# Side-chain recognition between a minibinder and an AcrR-family regulator

The target is a DNA-binding transcriptional regulator of the AcrR family from Streptosporangiales, or possibly one domain of it.

Target sequence: MKASAADVTPSTRSARARDKLMHTAERLYAEHGFANVSIRMIGEAAGQRNKSAVQYHFSTRDELIQAILTRHAEAIERHRAPMAAALEGSGEVSLRDWIACVIVPSIEHHIELGTPSWYGRFLAQAVVEPSLREYVIQAHLRTPSFRRLEQLRPPRGQDRDPELTARNAAMTRQLIVHMSAELEADLAGGRIPAAEAERSWRRLGETLITAICGLSSALLGSA

Starting minibinder sequence: SSRADEIDRLIDELLALFDERQRRGRDNYDEDLESAIRRTIEKLREKTAGGFSPVQIVLSFLE

Modelled complex:
């Protein structure tokens, strides 16, 4: 295969270095928390000689974190887009099928990441830091399928109570983010064998869909 | 629908406002910009109220 010589250009090497920094940062943040990880630590763990090598790719810590979040949101989008298109093409949108379009793409992404992975715990920690929450919002709102799902919302069965809508959304978020982080940690720690990873993620996905359907019906009166 | 078009417009507006704040940096506070962000978020919450909403899930991170 002749791809090696053509693929090892300065821009290709720089892209691989950037990707390694992002993966290393994600791991360290997931394992130690944002307050306990410096740019120097990330550079050292990624095999860089000094802080300047990291700053070549990312001007600030926040830019690095935003890049990590964006890469995952784009990967999840590749799973969600065909599901959303299929749902729209069906003409009839059930609540369960629509909620599956929210949840299953992230489950498929976790499966694709393999074991061990760090994205779930990275996200769970990012959402507790006020300055990082907006980057999570931006990463998701930029994906086209998320807007499409909002457009495809099943008919509303109850009054438009903003507080109940917000509470249902917050509870849904908590379930998705923290149950995913917990399973990821169990797999990484060996409490669940790596051979069971795909089955465990798919079972979590089915459990989340069922629970969130029930939650939505109880709080919002969905038909 | 006109509601769906308005939600898309508000999302675009919000993202543009976030981009502007990031471009200015943390040391260049702008109350008009912050007020515009808050107003746009509130409009989005209003337009997406009722039923299950992916936009509301994402916005819940601000709570």
């Amino acid at each position: 295969m002749k791809a090696s010589a053509a693929d090892v250009t300065p821009s290709t090497r720089s892209a691989r270095a950037r990707d390694k920094l992002m993966h290393t940062a994600e791991r360290l943040y997931a394992e130690h928390g944002f307050a306990n990880v410096s740019i120097r630590m990330i550079g050292e763990a990624a095999g860089q000689r000094n802080k300047s090598a990291v700053q070549y790719h990312f001007s600030t810590r926040d830019e690095l974190i935003q890049a990590i979040l964006t890469r995952h949101a784009e990967a999840i989008e590749r799973h969600r887009a065909p599901m959303a298109a299929a749902l729209e093409g069906s003409g009839e949108v059930s609540l369960r099928d629509w909620i599956a379009c929210v949840i299953v793409p992230s489950i498929e992404h976790h499966i694709e990441l393999g074991t061990p992975s760090w994205y779930g715990r990275f996200l769970a920690q990012a959402v507790v830091e006020p300055s990082l929450r907006e980057y999570v919002i931006q990463a998701h709102l930029r994906t086209p399928s998320f807007r499409r799902l909002e457009q495809l919302r099943p008919p509303r069965g109850q009054d438009r109570d903003p507080e109940l809508t917000a509470r249902n959304a917050a509870m849904t978020r908590q379930l998705i983010v923290h149950m995913s982080a917990e399973l990821e940690a169990d797999l990484a720690g060996g409490r669940i064998p790596a051979a069971e990873a795909e089955r465990s993620w798919r079972r979590l996905g089915e459990t989340l869909i069922t629970a969130i359907c029930g939650l939505s019906s109880a709080l919002l009166g969905s038909a | 629908s006109s509601r769906a078009d308005e939600i898309d417009r508000l999302i675009d507006e919000l993202l543009a406002l976030f981009d502007e704040r990031q471009r200015r940096g943390r040391d260049n506070y702008d109350e008009d910009l912050e007020s515009a962000i808050r107003r746009t978020i509130e409009k989005l919450r209003e337009k997406t109220a009722g039923g299950f909403s992916p936009v509301q899930i994402v916005l819940s991170f601000l709570e």

All structures and binding outcomes described here are computed predictions, not measurements.

## Step 1: Gly51→Tyr

The Gly51→Tyr variant is predicted to bind about as well as the starting design. In the binder's loop, Gly51 offers only a backbone hydrogen bond to target Arg153. Tyrosine lies against target Trp98, Glu150, Arg153 and Arg156 and hydrogen-bonds to Glu150 and Arg153. However, binder Thr48, Gly50 and Phe52 lose their backbone bonds to Arg153, which may cancel the gain. Glycine stays.

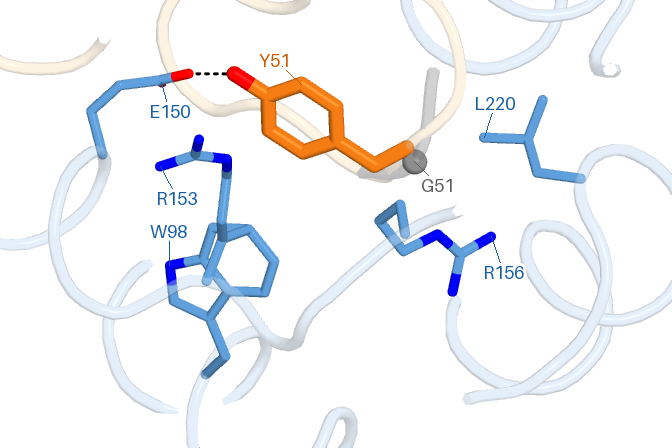
Gly51→Tyr, with the old side chain gray, the new one orange, and target residues including Trp98, Glu150 and Arg153 blue. Throughout, dashed lines are the polar contacts of just the one model drawn; only those that persist from model to model count as bonds in the text.

## Step 2: Arg3→Glu

With Arg3→Glu, the binder is expected to hold the target about as strongly as before. Arg3, in the binder's first helix, sits near the like charge of target Arg156, whereas glutamate forms salt bridges with target Arg156 and Arg160. The contacts do not explain why better charge matching brings no benefit, and the replacement is set aside.

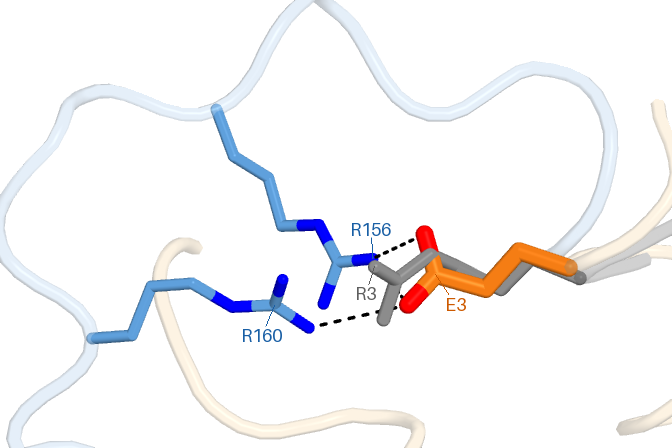
Arg3→Glu beside target Arg156 and Arg160.

## Step 3: Asp12→Glu

The modelled complex with the Asp12→Glu variant is about as tight as that with the best design so far. Either acid reaches from the first helix to form a salt bridge with target Arg147, so the pairing appears indifferent to an extra methylene group. Aspartate is retained.

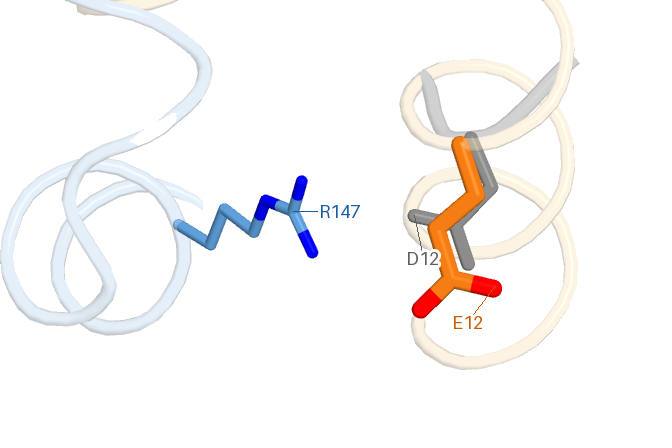
Asp12→Glu beside target Arg147.

## Step 4: Gln22→His/Gln56→Leu

After Gln22→His/Gln56→Leu, predicted binding moves neither clearly up nor down. In the first helix, histidine only grazes target Gln66, to which glutamine makes a hydrogen bond. In the third helix, leucine preserves the contact with target Thr165 and adds Ala169.

Elsewhere, binder Val55 meets target Leu141 and binder Ala49 gains a backbone bond to Thr165, while binder Gly50 loses its bonds to target Arg153 and Thr165. Added packing may balance lost hydrogen bonding, but the separate effects are unknown. Neither replacement is kept.

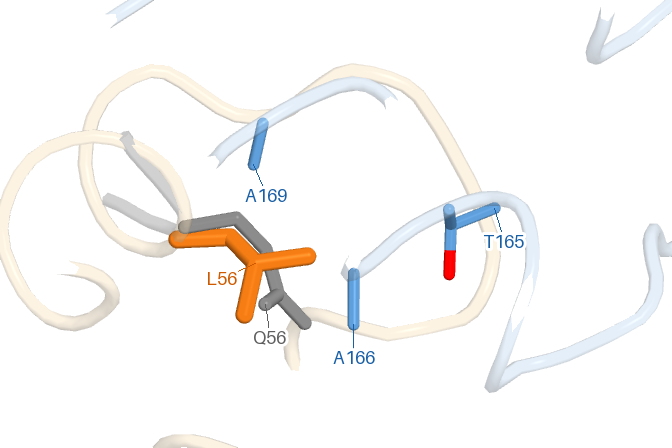
Gln56→Leu near target Thr165, Ala166 and Ala169.

## Step 5: Leu15→Arg

Leu15→Arg, placed in the best design so far, shifts predicted binding unfavorably. Leu15 extends from the first helix onto target Gln138, Leu141 and Arg142. Arginine keeps only the packing against Leu141 and brings its positive charge close to target Arg142 and Arg147. Repulsion and lost packing probably outweigh the new contacts of binder Leu14 with target Leu141 and binder Ser53 with target Arg153. Leucine stays.

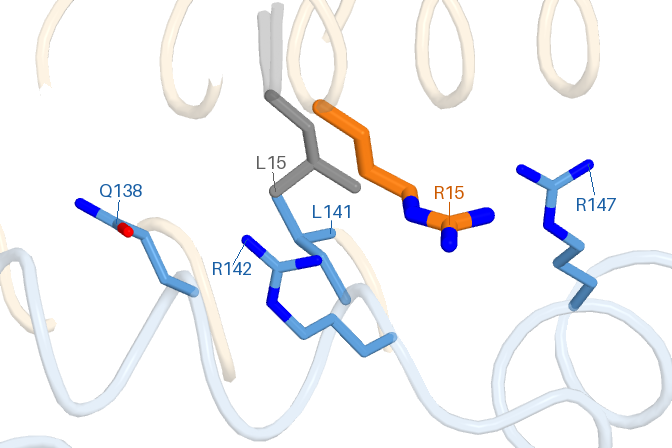
Leu15→Arg among target Gln138, Leu141, Arg142 and Arg147.

## Step 6: Phe18→Ile

The Phe18→Ile form of the binder is predicted to grip the target about as tightly as before. Both side chains rest on target Glu134 and Gln138, suggesting that this first-helix site does not need an aromatic ring. Binder Asp19 gains a hydrogen bond to Gln138, and binder Gln22 moves its bond from target Gln66 to Glu134 while touching target Tyr135. The replacement is not carried forward.

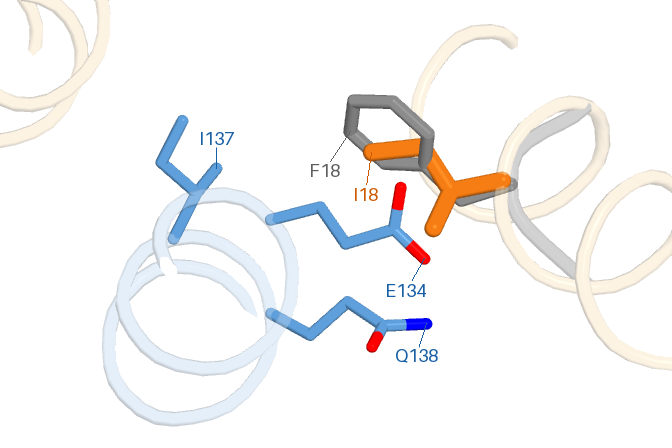
Phe18→Ile against target Glu134, Ile137 and Gln138.

## Step 7: Thr48→Ser

The Thr48→Ser variant is expected to show binding on par with the best design so far. At the end of the binder's second helix, serine gives up threonine's contact with target Glu150 but preserves the backbone hydrogen bond to target Arg153. The missing methyl group seems to contribute little. Threonine remains.

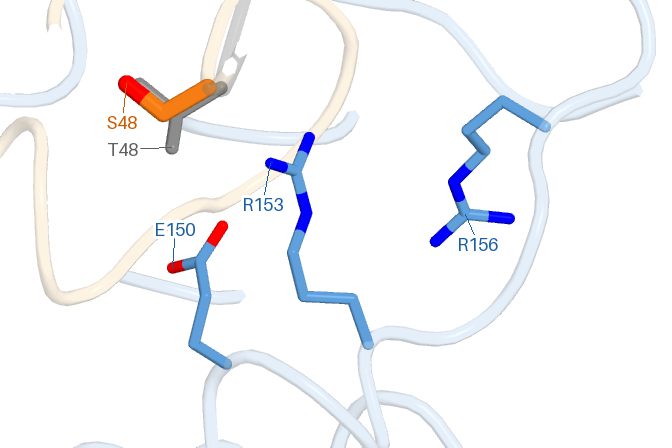
Thr48→Ser near target Glu150, Arg153 and Arg156.

## Step 8: Asp8→Tyr/Phe61→Arg

If the binder carries Asp8→Tyr/Phe61→Arg, it is predicted to bind far less strongly. Beforehand, Asp8 in the first helix hydrogen-bonds to target Gln151, and Phe61 in the third nestles among target Val127, Val136, Ile137, Arg173 and Val177.

The variant cannot be placed reliably on the target, so its contacts are unknown. Putting a positive charge into a largely nonpolar site beside Arg173 is a plausible cause, but the change at position 8 may also contribute. Both replacements are discarded.

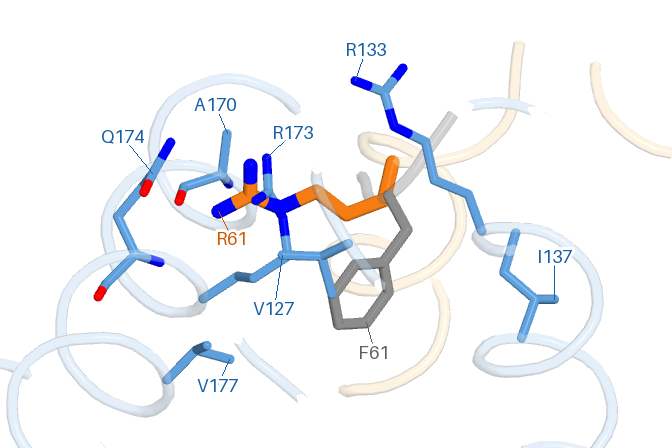
Phe61→Arg, with the variant laid onto the earlier design's pose, near target Val127, Ile137, Arg173 and Val177.

## Step 9: Phe52→Ser

The Phe52→Ser variant forms a complex computed to be about as tight as that of the best design so far. Phe52 reaches from the loop to target Trp98, Ile99, Thr172 and Ile212. Serine touches only Trp98 among these, keeps the backbone bond to target Arg153 and adds a hydrogen bond to target Ser216. That polar contact may compensate for the lost packing. Serine is not adopted.

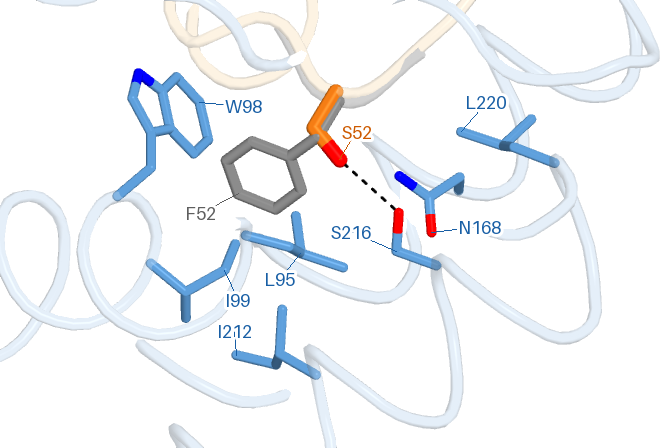
Phe52→Ser among target Trp98, Ile99, Ile212 and Ser216.

## Step 10: Val55→Lys

After Val55→Lys, predicted binding falls sharply relative to the best design so far. Val55, early in the third helix, rests on target Glu150 and bonds to it through the backbone. Lysine, despite its complementary charge, loses both interactions and instead hydrogen-bonds to the backbone of target Arg147.

Backbone bonds also disappear between binder Thr48 and Gly50 and target Arg153, and between binder Ser60 and target Arg173. The long, charged side chain apparently disturbs the seating of both loop and helix. Valine stays.

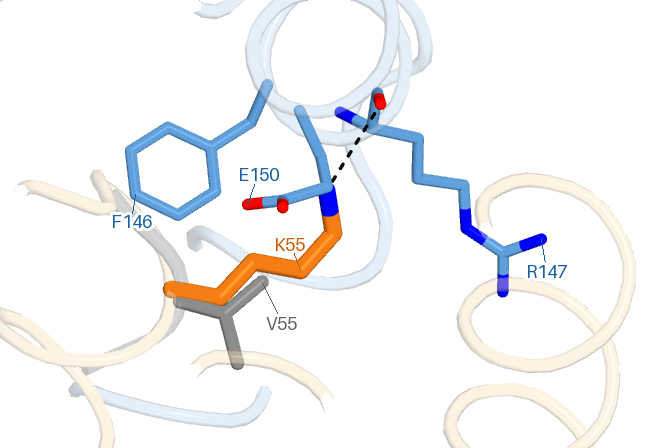
Val55→Lys beside target Phe146, Arg147 and Glu150.

## Step 11: Pro54→Leu

Introducing Pro54→Leu leaves predicted binding roughly where it was. Proline opens the binder's third helix against target Trp98, Phe146, Leu149 and Glu150. Leucine keeps the nonpolar partners, reaches target Val102 and, having the amide hydrogen that proline lacks, makes a backbone bond to Glu150.

Binder Val55 also gains contact with Phe146, while binder Ile7 leaves Glu150. The new interactions bring no clear net advantage, and leucine is not kept.

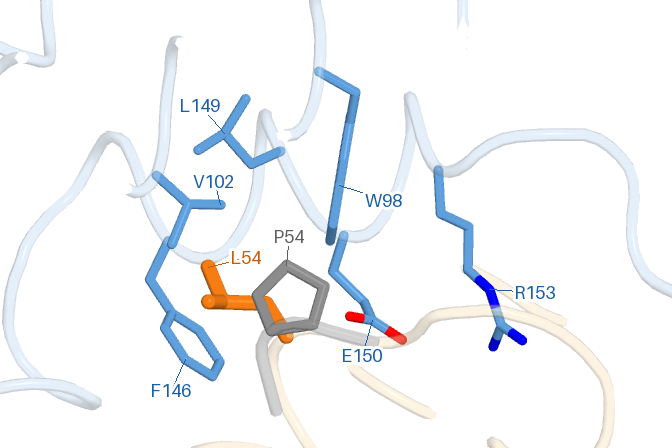
Pro54→Leu among target Trp98, Val102, Phe146, Leu149 and Glu150.

## Step 12: Ala49→Arg

The Ala49→Arg form is modelled as holding the target about as tightly as the best design so far. Arginine maintains this loop position's contact with target Pro162 and adds a salt bridge to target Asp159. In exchange, alanine's backbone bond to target Arg156 is lost, as is that of binder Gly50 to target Thr165. The trade appears even, and alanine remains.

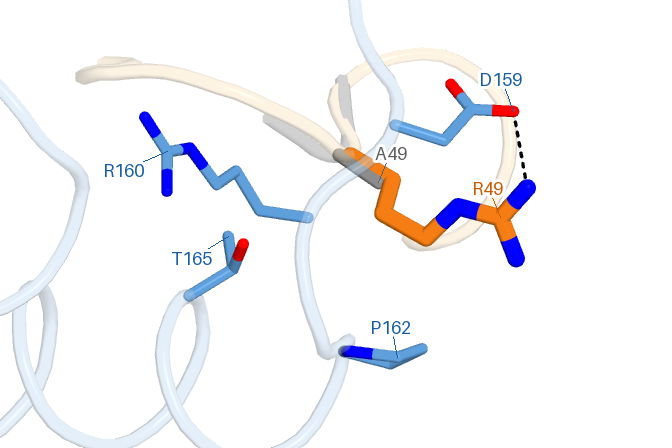
Ala49→Arg near target Asp159, Arg160, Pro162 and Thr165.

## Step 13: Phe52→Met

The Phe52→Met variant is predicted to show stronger binding than the best design so far. Methionine retains the contacts with target Trp98 and Ile99 and the backbone bond to target Arg153, while exchanging target Thr172 and Ile212 for Leu95 and Ser216. A flexible chain may fit this pocket better than a rigid ring, while supplying nonpolar surface that serine lacks. Met52 is carried forward.

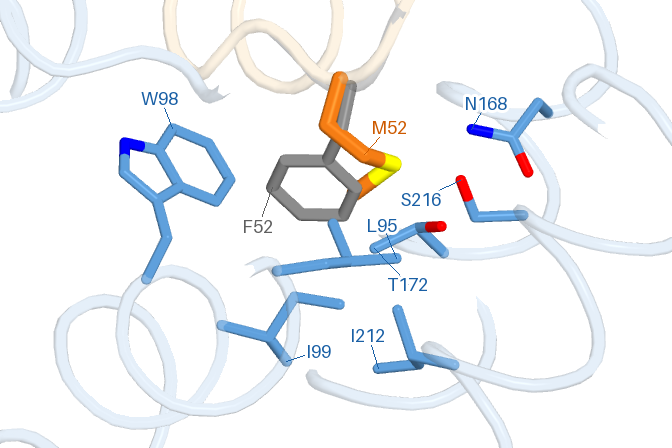
Phe52→Met among target Leu95, Trp98, Ile99, Ile212 and Ser216.

## Step 14: Phe18→Gln

With Phe18→Gln, the Met52 design is expected to bind about as strongly as it already does. Glutamine lies against target Glu134 and Gln138, as phenylalanine does, and hydrogen-bonds to both. These bonds may merely repay the cost of removing water from the polar groups. Together with the isoleucine result, this points to a tolerant position. Phe18 stays.

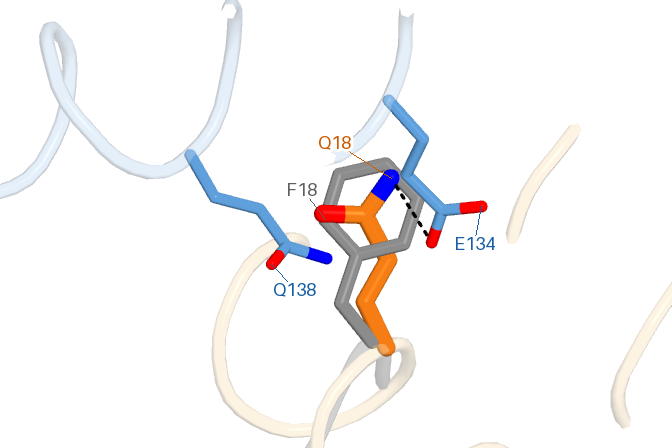
Phe18→Gln against target Glu134 and Gln138.

## Step 15: Arg21→Lys/Pro54→Val

The predicted complex with the Arg21→Lys/Pro54→Val variant is tighter than that with the best design so far. Lysine preserves the first helix's salt bridge to target Glu134. Valine keeps proline's contacts with target Trp98, Phe146, Leu149 and Glu150 and adds a backbone bond to Glu150. The gain comes even though binder Ile7 and Thr48 lose touch with Glu150 and binder Glu34 approaches the like charge of Glu134.

Leucine makes the same backbone bond without benefit in step 11, so that bond alone is an unlikely explanation. Valine's compact shape, the lysine or the presence of Met52 could each matter, and neither replacement can be credited separately. Both are carried forward.

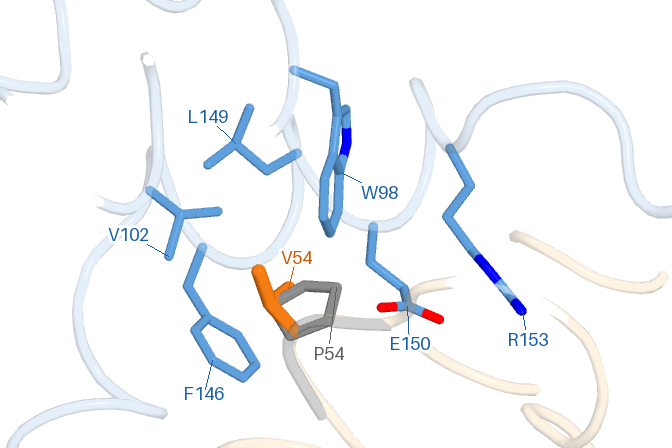
Pro54→Val among target Trp98, Phe146, Leu149 and Glu150.

## Step 16: Phe61→Ile

After Phe61→Ile, computed binding rises above that of the best design so far. Near the end of the third helix, isoleucine keeps target Val127, Val136, Ile137 and Arg173 as neighbors, losing Val177 and gaining Arg133. The first helix also makes new contacts: binder Phe18 with target Ile137, binder Asp19 with target Gln138, and binder Lys21, through added packing, with target Glu134. A smaller, branched nonpolar residue may let both helices settle more closely. Ile61 is kept.

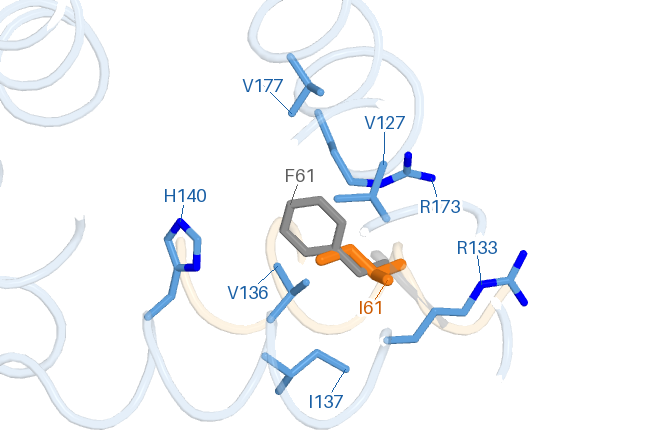
Phe61→Ile among target Val127, Arg133, Val136, Ile137 and Arg173.

## Step 17: Val58→Ile

Val58→Ile, placed in the best design so far, leaves predicted binding essentially unchanged. From the middle of the third helix, both residues meet target Ile137, His140, Leu141 and Phe146. The site seems to accommodate the extra carbon without offering it a new partner. Valine is retained.

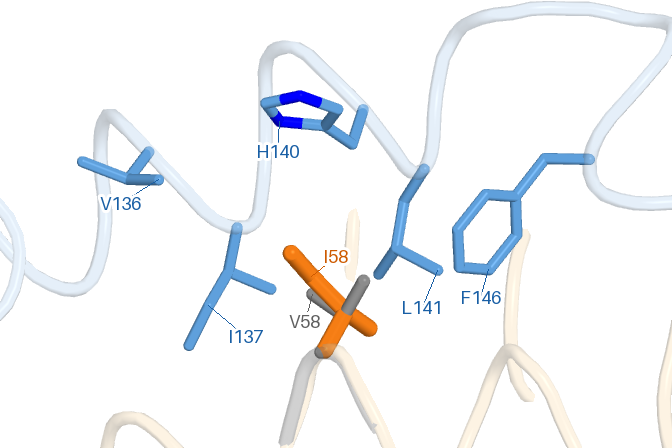
Val58→Ile against target Ile137, His140, Leu141 and Phe146.

## The resulting design and what the target favors

The best design overall carries Arg21→Lys/Phe52→Met/Pro54→Val/Phe61→Ile. It is predicted to bind far better than the starting design, with a confidently modelled interface.

Final sequence: SSRADEIDRLIDELLALFDEKQRRGRDNYDEDLESAIRRTIEKLREKTAGGMSVVQIVLSILE

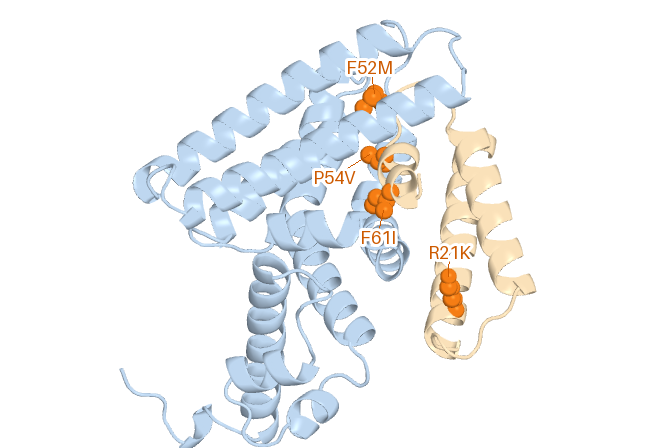
The whole final complex, with the target pale blue, the binder pale orange and the side chains that differ from the start as orange spheres.

The predictions favor well-fitted aliphatic side chains in the binder's third helix and the loop before it. Methionine suits position 52, against target Leu95, Trp98 and Ile99, and isoleucine suits position 61, against target Val127, Val136 and Ile137. Each is preferred to phenylalanine. Valine at 54 is favored in company with Lys21, and either valine or isoleucine serves at 58. Backbone bonds from this region to target Glu150, Arg153 and Arg173 appear worth preserving, as does the compact valine at binder position 55.

Along the first helix, the favored design has leucine at 15 against target Leu141, acids at 8, 12 and 19 facing target Arg147 and Arg142, and a basic residue at 21 facing target Glu134. Binder position 18 accepts aromatic, branched or polar side chains.

The predictions argue against arginine at binder position 15, lysine at 55 and, less certainly because it accompanies another replacement, arginine at 61. Extra salt bridges from positions 3 and 49 bring no predicted gain. The modelled preference is for nonpolar side chains that fit their pockets while the surrounding backbone hydrogen bonds stay intact.